Tuning a nanobody against a HAD-superfamily hydrolase

The target is a HAD-superfamily hydrolase from Halobacteria: MTELDAVVFDLDSTLCVSTQDDEAIHRAIFERTGIPAFFEPADLHAIDWSALPEAGSERAHYENMYRAVAREVGADPDHAPALAEATVEVMDPAAVAFREGAADALAYARDRYDLALLTNGSEDSQLPKVERLGVADCFETAVCCGPGTGIESKPHPEPFERALDALGTAPERTAYVGDRHDGDVVGAHAAGMRSVWVPTGVPGRDHPEDPDPAPTHRLDGMNELVDIL

The starting nanobody, numbered sequentially rather than by an antibody scheme, is: EVQLVESGGGLVQPGGSLRLSCAASGYTYSIDDMGWYRQAPGKGREFVAAITREGGTDYADSVKGRFTISRDNSKNTVYLQMNSLRAEDTAVYYCAADTYGNSDFDYWGQGTQVTVSS

The two are predicted to dock like this:
Amino acid sequence: MTELDAVVFDLDSTLCVSTQDDEAIHRAIFERTGIPAFFEPADLHAIDWSALPEAGSERAHYENMYRAVAREVGADPDHAPALAEATVEVMDPAAVAFREGAADALAYARDRYDLALLTNGSEDSQLPKVERLGVADCFETAVCCGPGTGIESKPHPEPFERALDALGTAPERTAYVGDRHDGDVVGAHAAGMRSVWVPTGVPGRDHPEDPDPAPTHRLDGMNELVDIL
Amino acid sequence: EVQLVESGGGLVQPGGSLRLSCAASGYTYSIDDMGWYRQAPGKGREFVAAITREGGTDYADSVKGRFTISRDNSKNTVYLQMNSLRAEDTAVYYCAADTYGNSDFDYWGQGTQVTVSS
């Protein structure tokens, strides 16, 4: 058994999952406005999104969207302002909950290791999720990487190196926990870290049957993390 | 659910240019990052370029100086201007996006073929 000094966690689909989906959003908007639903979520894909008027705000964008879909299905476009306002109020980028088993796994790791977060996405998008989960104080550092951050996206080695530098730990004594093979396992492997792969089981995700490189550990759920740490 | 539809692929001579487009549709306005990947015959999918909502860009070394990514946030549309095309740029080009509440590229288009042939 190799001793570990630190654990680096991915955020999305590893520690947390979104609590909003298109059906929930659609329902909430029409419930909030009291307007009888006049289209299905799938109808949004029938409009020409590239032809929408320019919008100076999120609300204006949604208003344009609702006018277009109303015209597409032969409904009254005058509902669009109310629907757009409701949409802005319903949408919550930090509407996340812990992935099953993640809260207990994180609490276990916090008591035993130095922790870091490494996540694709800007601080503006990712840190509100961390605050919503109430876990900001668990991590020595949070590395947010990708376009516009000044830090390359996973699986590029840069974000992994930054996490290791902030932790002050050797790669071979650091585990990286993530749900994706292509970003998390590939990146952790290239950085010389131990990779703990916890795929979500969601169809269409990068979940190769025969992963190459092979993760150090493959788990069926976050609850199993304590068995290998 | 976000859907991504690419367009603008085709056959072009070496040294030529193409412009790819990709529009996102669905409830999600907060398309944060958008990008382009490509897959050549017999190779894995590789990163080409990405752009943030604020306009920050990244490029693969192999395309820097030849390709330009841009976006129109009012239409949730990303573009890839490809200049000085080479035979090794031949691939299927895929649009990718991350969405409101997700920070990894979770949504992918069906792809558009680019063929650079003399």
């Amino acid at each position: 058994m190799t001793e570990l000094d630190a654990v680096v966690f991915d955020l999305d689909s590893t520690l947390c999952v979104s609590t909003q989906d298109d059906e929930a959003i659609h329902r909430a908007i029409f419930e909030r406005t009291g307007i009888p639903a006049f289209f299905e979520p799938a109808d949004l894909h029938a409009i020409d999104w590239s032809a929408l008027p320019e919008a100076g705000s999120e609300r204006a964008h949604y208003e344009n969207m609702y006018r277009a879909v109303a015209r597409e299905v032969g409904a009254d476009p005058d509902h669009a302002p109310a629907l757009a306002e409701a949409t802005v109020e319903v949408m919550d980028p930090a509407a996340v909950a812990f992935r099953e088993g993640a809260a207990d796994a994180l609490a276990y790791a916090r008591d035993r290791y130095d922790l870091a977060l490494l996540t694709n996405g800007s601080e503006d998008s990712q840190l509100p999720k961390v605050e919503r989960l109430g876990v900001a104080d668990c991590f020595e550092t949070a590395v947010c990487c990708g376009p516009g951050t000044g830090i390359e996206s996973k699986p590029h080695p840069e974000p992994f190196e930054r996490a290791l530098d902030a932790l002050g730990t050797a790669p071979e004594r650091t585990a990286y926990v993530g749900d994706r093979h292509d970003g998390d396992v590939v990146g952790a492997h290239a950085a010389g870290m131990r990779s703990v792969w916890v795929p979500t089981g969601v169809p269409g995700r990068d979940h190769p049957e025969d992963p190459d490189p092979a993760p150090t550990h493959r788990l069926d759920g976050m609850n199993e993390l304590v068995d290998i740490l | 659910e976000v859907q991504l539809v690419e367009s603008g692929g085709g056959l072009v001579q070496p040294g030529g240019s193409l412009r790819l487009s990709c529009a996102a549709s669905g409830y999600t306005y907060s398309i944060d990052d958008m990008g382009w990947y490509r897959q050549a015959p017999g190779k894995g999918r590789e990163f080409v370029a990405a752009i943030t909502r604020e306009g920050g860009t990244d490029y693969a070394d192999s395309v820097k100086g030849r390709f330009t990514i841009s976006r129109d946030n009012s239409k949730n549309t990303v573009y890839l201007q490809m200049n000085s095309l080479r035979a090794e740029d031949t691939a299927v080009y895929y649009c990718a996006a991350d969405t409101y509440g997700n920070s990894d590229f979770d949504y992918w288009g069906q792809g558009t073929q680019v063929t650079v042939s003399s």

Every structure and binding outcome here is predicted from modeled complexes, and none is measured.

What is G56->I likely to do to binding? G56, in the binder's CDR2 loop, has no stable contact with the target.

Result: Likely diminish it, as modeled. The isoleucine only grazes target G148, but the binder shifts, losing the contacts of its E1 and Q3 while its Y29 gains others. The loop may need glycine's small size or flexibility. The starting nanobody remains the parent sequence.

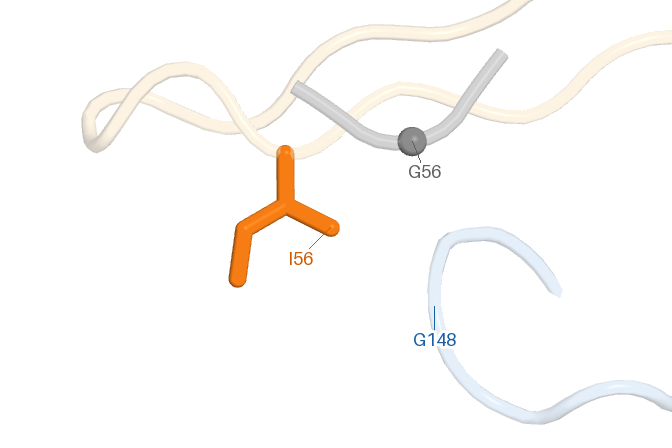
G56->I beside target G148, with the old side chain in gray, the new one in orange and the target in blue. Throughout, dashed lines are the polar contacts of just the one model drawn; some don't hold up in repeat predictions, and the text doesn't count them.

Which is predicted to bind more strongly, the parent sequence or a design with Y27->N, G56->Q, Y100->D and D106->G? Y27 in CDR1 lies against target D22, I25, H26, P41, L44, M65 and Y66, hydrogen bonding to H26. In CDR3, Y100 rests on target M91 and P93, and D106 forms salt bridges with target R180 and R205.

Result: The parent sequence is predicted to bind far more strongly. The design has no reliable modeled pose. Removing two aromatic rings and a paired charge probably costs a lot, though no single change can be blamed.

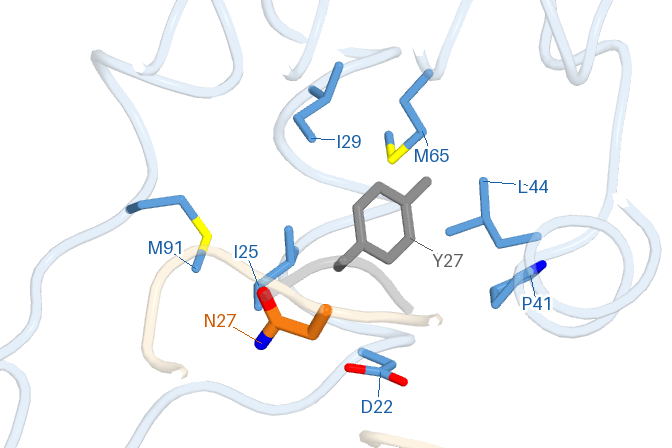
Y27->N, laid onto the parent's pose, among target residues including I25, P41, L44 and M65.

Is binding increased, decreased or unchanged by T52->H, D58->N, G101->S and D106->K? Binder T52 and D58 both touch target P147, G101 brushes target D12, P93 and K129, and D106 holds the two arginines.

Result: Decreased, in the prediction. Binder H52 keeps the proline contact and S101 makes only light ones, while N58 and K106 disengage. Putting a positive charge where an acid pairs with arginines is a plausible cause, although it is not isolated here.

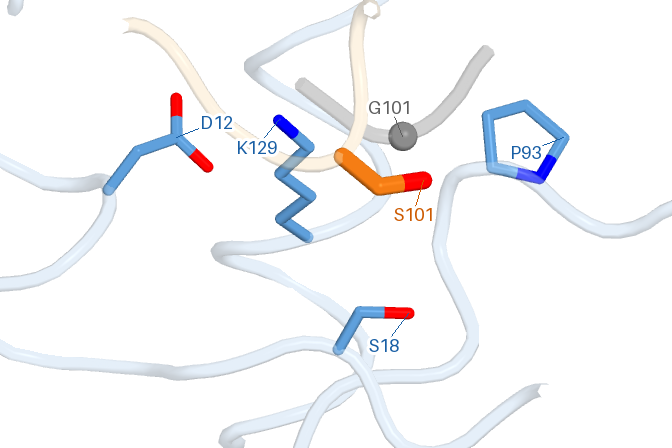
G101->S with target D12, S18, P93 and K129.

Relative to the parent sequence, is a design with D58->K, Y100->V, G101->M and D104->T expected to be a tighter or a looser binder? The first three positions lie by target P147, M91 and P93, respectively. Binder D104 hydrogen bonds to target N120 and leans on R180, close to the acidic D10 and D179.

Result: Predicted to be much looser. No dependable pose emerges. The design removes two acids that sit near target acids, but any relief from repulsion seems outweighed, perhaps by lost contacts or the methionine's bulk.

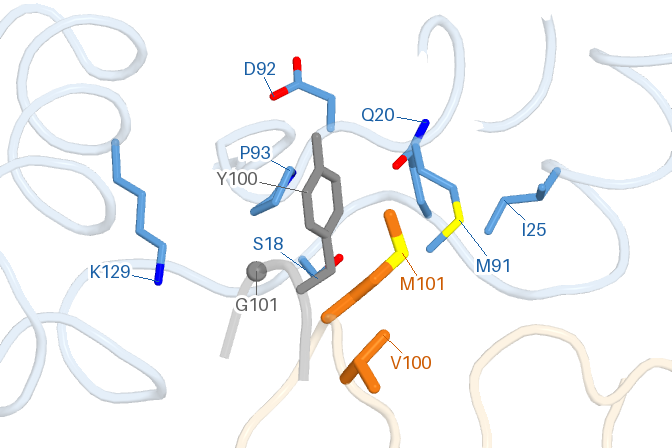
G101->M and Y100->V near target S18, Q20, M91, P93 and K129.

What is the binding outcome of I51->P? This CDR2 isoleucine makes no lasting target contact, but both its neighbors touch target P147.

Result: A predicted reduction. The binder's placement becomes uncertain. Proline restricts the backbone and lacks an amide hydrogen, so it may distort the strand that presents those neighbors.

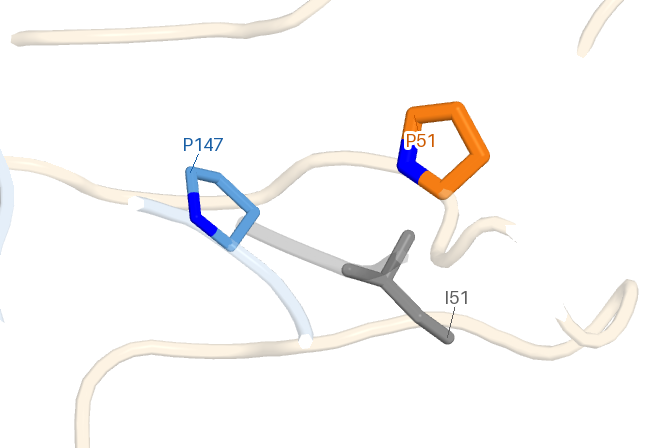
I51->P with target P147.

What is Y27->T likely to do to binding? The tyrosine nestles among the target's helices, reaching from D22 and H26 to L44 and M65.

Result: Likely diminish it, though the prediction carries some doubt. Threonine touches only target D22, to which it hydrogen bonds. Binder Y29 takes over part of the vacated surface, while binder E1 and S25 lose hydrogen bonds. A short polar side chain probably cannot cover this patch as a ring does.

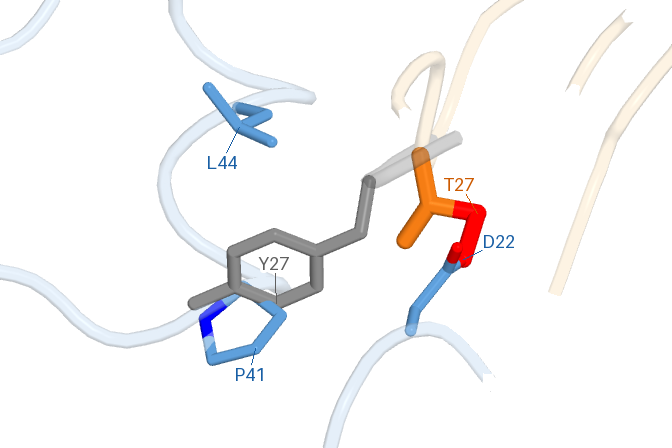
Y27->T with target D22, P41 and L44, the old binder laid onto the new pose.

Rank D106->Q against the parent sequence: which is predicted to bind more strongly? The aspartate pairs with target R180 and R205.

Result: The parent sequence is expected to bind more strongly. The design cannot be placed with confidence. Glutamine is polar but neutral, so this single change suggests that the negative charge matters here.

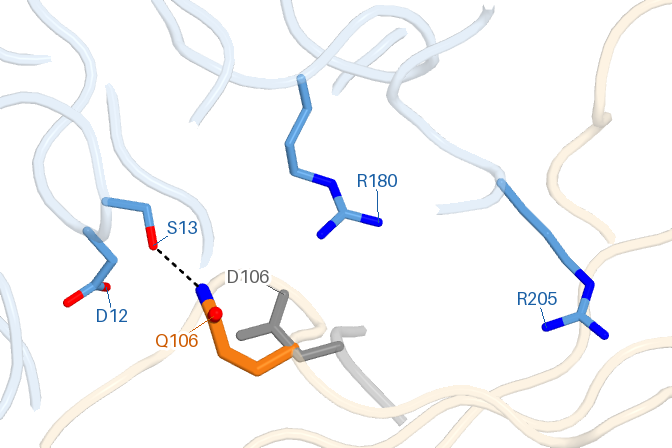
D106->Q with target D12, S13, R180 and R205.

Does D58->E leave binding increased, decreased or unchanged? This CDR2 aspartate sits against target P147, near the like charge of target E152.

Result: Predicted to be increased. The glutamate keeps both neighbors and adds hydrogen bonds to the backbone and side chain of target S153. Its extra methylene probably supplies the reach. Elsewhere, binder N102 gains a hydrogen bond to target S13, and binder Y29 picks up target I25 while losing its contact with target E58 and its hydrogen bond to Y62. This design becomes the parent sequence.

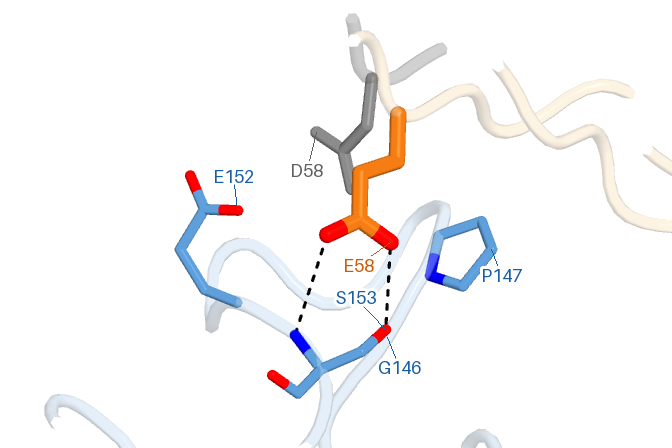
D58->E with target G146, P147, E152 and S153.

Against the new parent sequence, are A50->L, Y100->K, G101->S and D104->P predicted to make a tighter or a looser binder? Binder A50 touches target P147, and Y100 now rests on target P93, with a backbone hydrogen bond to K129. Binder G101 skims target D12, S18 and K129, while D104 meets target R180.

Result: Far looser, as modeled. There is no trustworthy pose to explain the loss. Leucine might crowd the CDR2 contact and proline might bend CDR3, but the four effects cannot be separated.

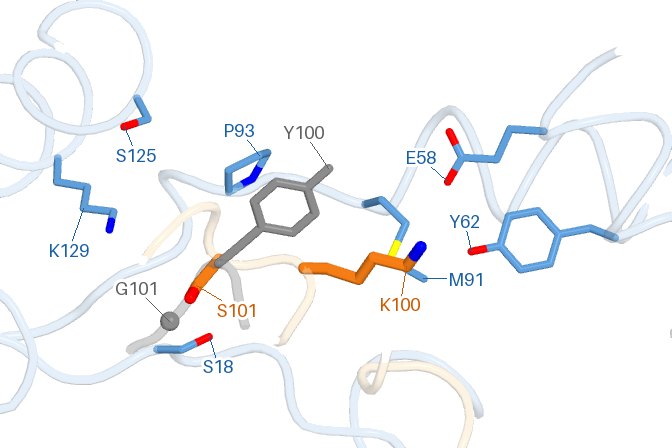
Y100->K and G101->S near target S18, M91, P93 and K129.

What is the binding outcome of G26->Y? This CDR1 glycine lightly touches target L44, H45, W49 and M65.

Result: A large predicted reduction. For all its size, the tyrosine only grazes target W49, H61 and M65. Binder T28 gains contacts, but binder Y29, A50 and N76 lose contacts with target Y62, P147 and H61, respectively. The ring probably disturbs a loop shape that glycine allows.

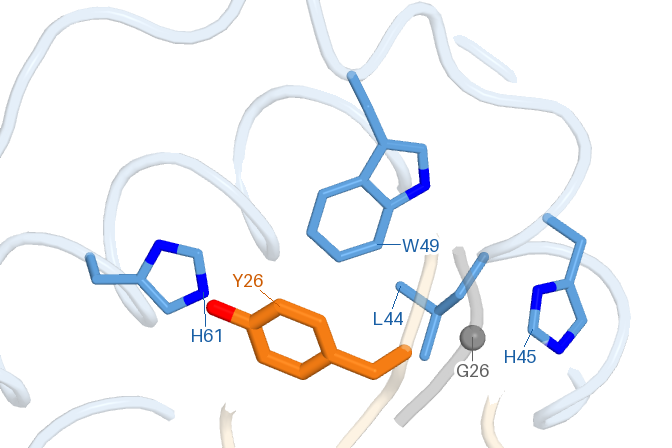
G26->Y with target L44, H45, W49 and H61.

What is D33->G likely to do to binding? The aspartate, in CDR1, makes only glancing contact with target P147.

Result: Likely nothing, by the prediction. Glycine has no stable target contact, and binder A50, N102 and S103 each lose an interaction without a clear cost. The aspartate seems to contribute little, and the parent sequence stays as it is.

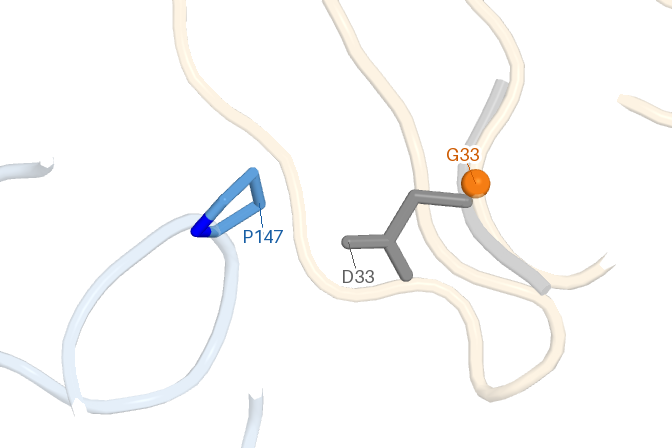
D33->G with target P147.

Which is expected to bind more strongly, E58->T or the parent sequence? The binder's glutamate lies on target P147 and hydrogen bonds to target S153.

Result: The parent sequence, by a wide predicted margin. The design finds no convincing pose. Threonine is short, branched and neutral, and it probably cannot reproduce the glutamate's bonds to the serine.

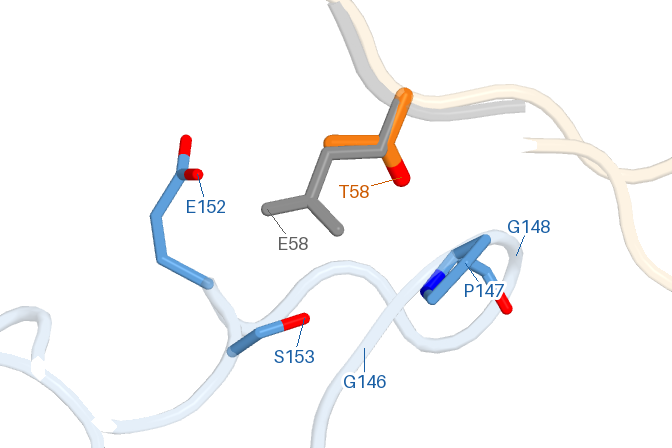
E58->T, laid onto the parent's pose, with target G146, P147, G148, E152 and S153.

Is binding increased, decreased or unchanged by S30->F, D33->N, Y100->I and N102->D? In CDR1, S30 has no regular target partner and D33 grazes target P147. In CDR3, Y100 contacts target P93 and K129, and N102 hydrogen bonds to target S13.

Result: Increased, according to the prediction. Binder F30 settles against target I25, M91 and P93, while I100 lies against target Q20. Binder D102 keeps the S13 bond and adds a salt bridge to target R205, despite sitting against the acidic target D12. Binder N33 stays peripheral, and the G101 backbone gains a hydrogen bond to target K129. The new hydrophobic packing and charge pair are both plausible contributors, but the gain belongs to the group. All four changes enter the parent sequence.

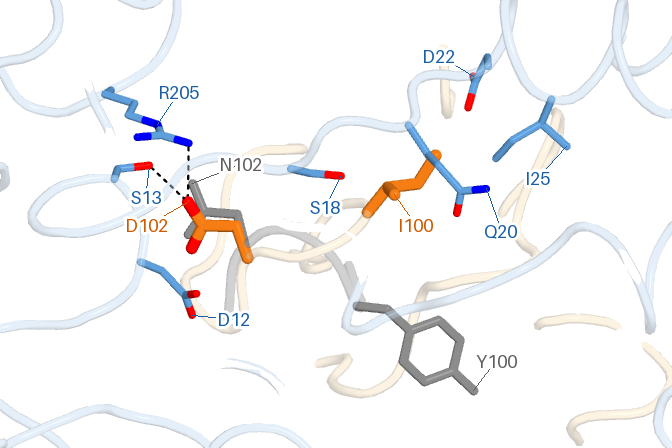
Y100->I and N102->D near target D12, S13, Q20 and R205, the old binder laid onto the new pose.

Relative to this parent sequence, is F30->L predicted to be a tighter or a looser binder? The phenylalanine spans target I25, M91 and P93.

Result: Expected to be looser. Leucine touches target D21 and I25 but misses M91 and P93. Binder Y27 and S103 gain contacts, while binder E58 loses some packing and K64 loses its salt bridge to target E152. Being hydrophobic seems insufficient here without the ring's reach and flat face, and the change is dropped.

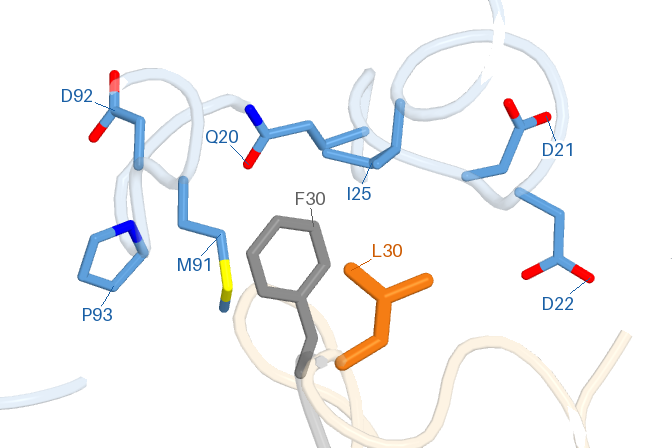
F30->L near target D21, I25, M91 and P93.

The best design overall carries S30->F, D33->N, D58->E, Y100->I and N102->D, and is predicted to bind far better than the starting nanobody. Its sequence is: EVQLVESGGGLVQPGGSLRLSCAASGYTYFIDNMGWYRQAPGKGREFVAAITREGGTEYADSVKGRFTISRDNSKNTVYLQMNSLRAEDTAVYYCAADTIGDSDFDYWGQGTQVTVSS

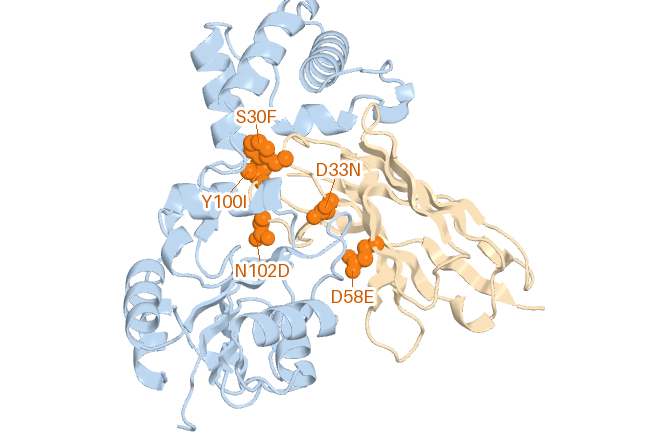
The final complex, with the target in pale blue, the binder in pale orange and the changed side chains as orange spheres.

Against this target, the predictions favor aromatic side chains in CDR1. Binder Y27 covers target H26, P41 and L44, and F30 spans target I25, M91 and P93. Binder Y29, never varied, adds packing against target Y62 and M65. In CDR2, they favor a glutamate at position 58, long enough to reach target S153, with binder A50 and T52 resting on target P147.

In CDR3, the predictions favor acids facing the target's arginines. Binder D102, D104 and D106 all form salt bridges with R180, R205 or both, although only D106 is tested alone. A nearby target acid is not sufficient reason to remove a binder acid that has good partners of its own.

The predictions argue against bulky replacements for binder G26 and G56, proline at 51, threonine at 58, loss of the charge at 106, and giving up the ring at 30 or, less certainly, at 27. Position 33 looks tolerant, while positions 100 and 101 change only alongside others, so their preferences remain open.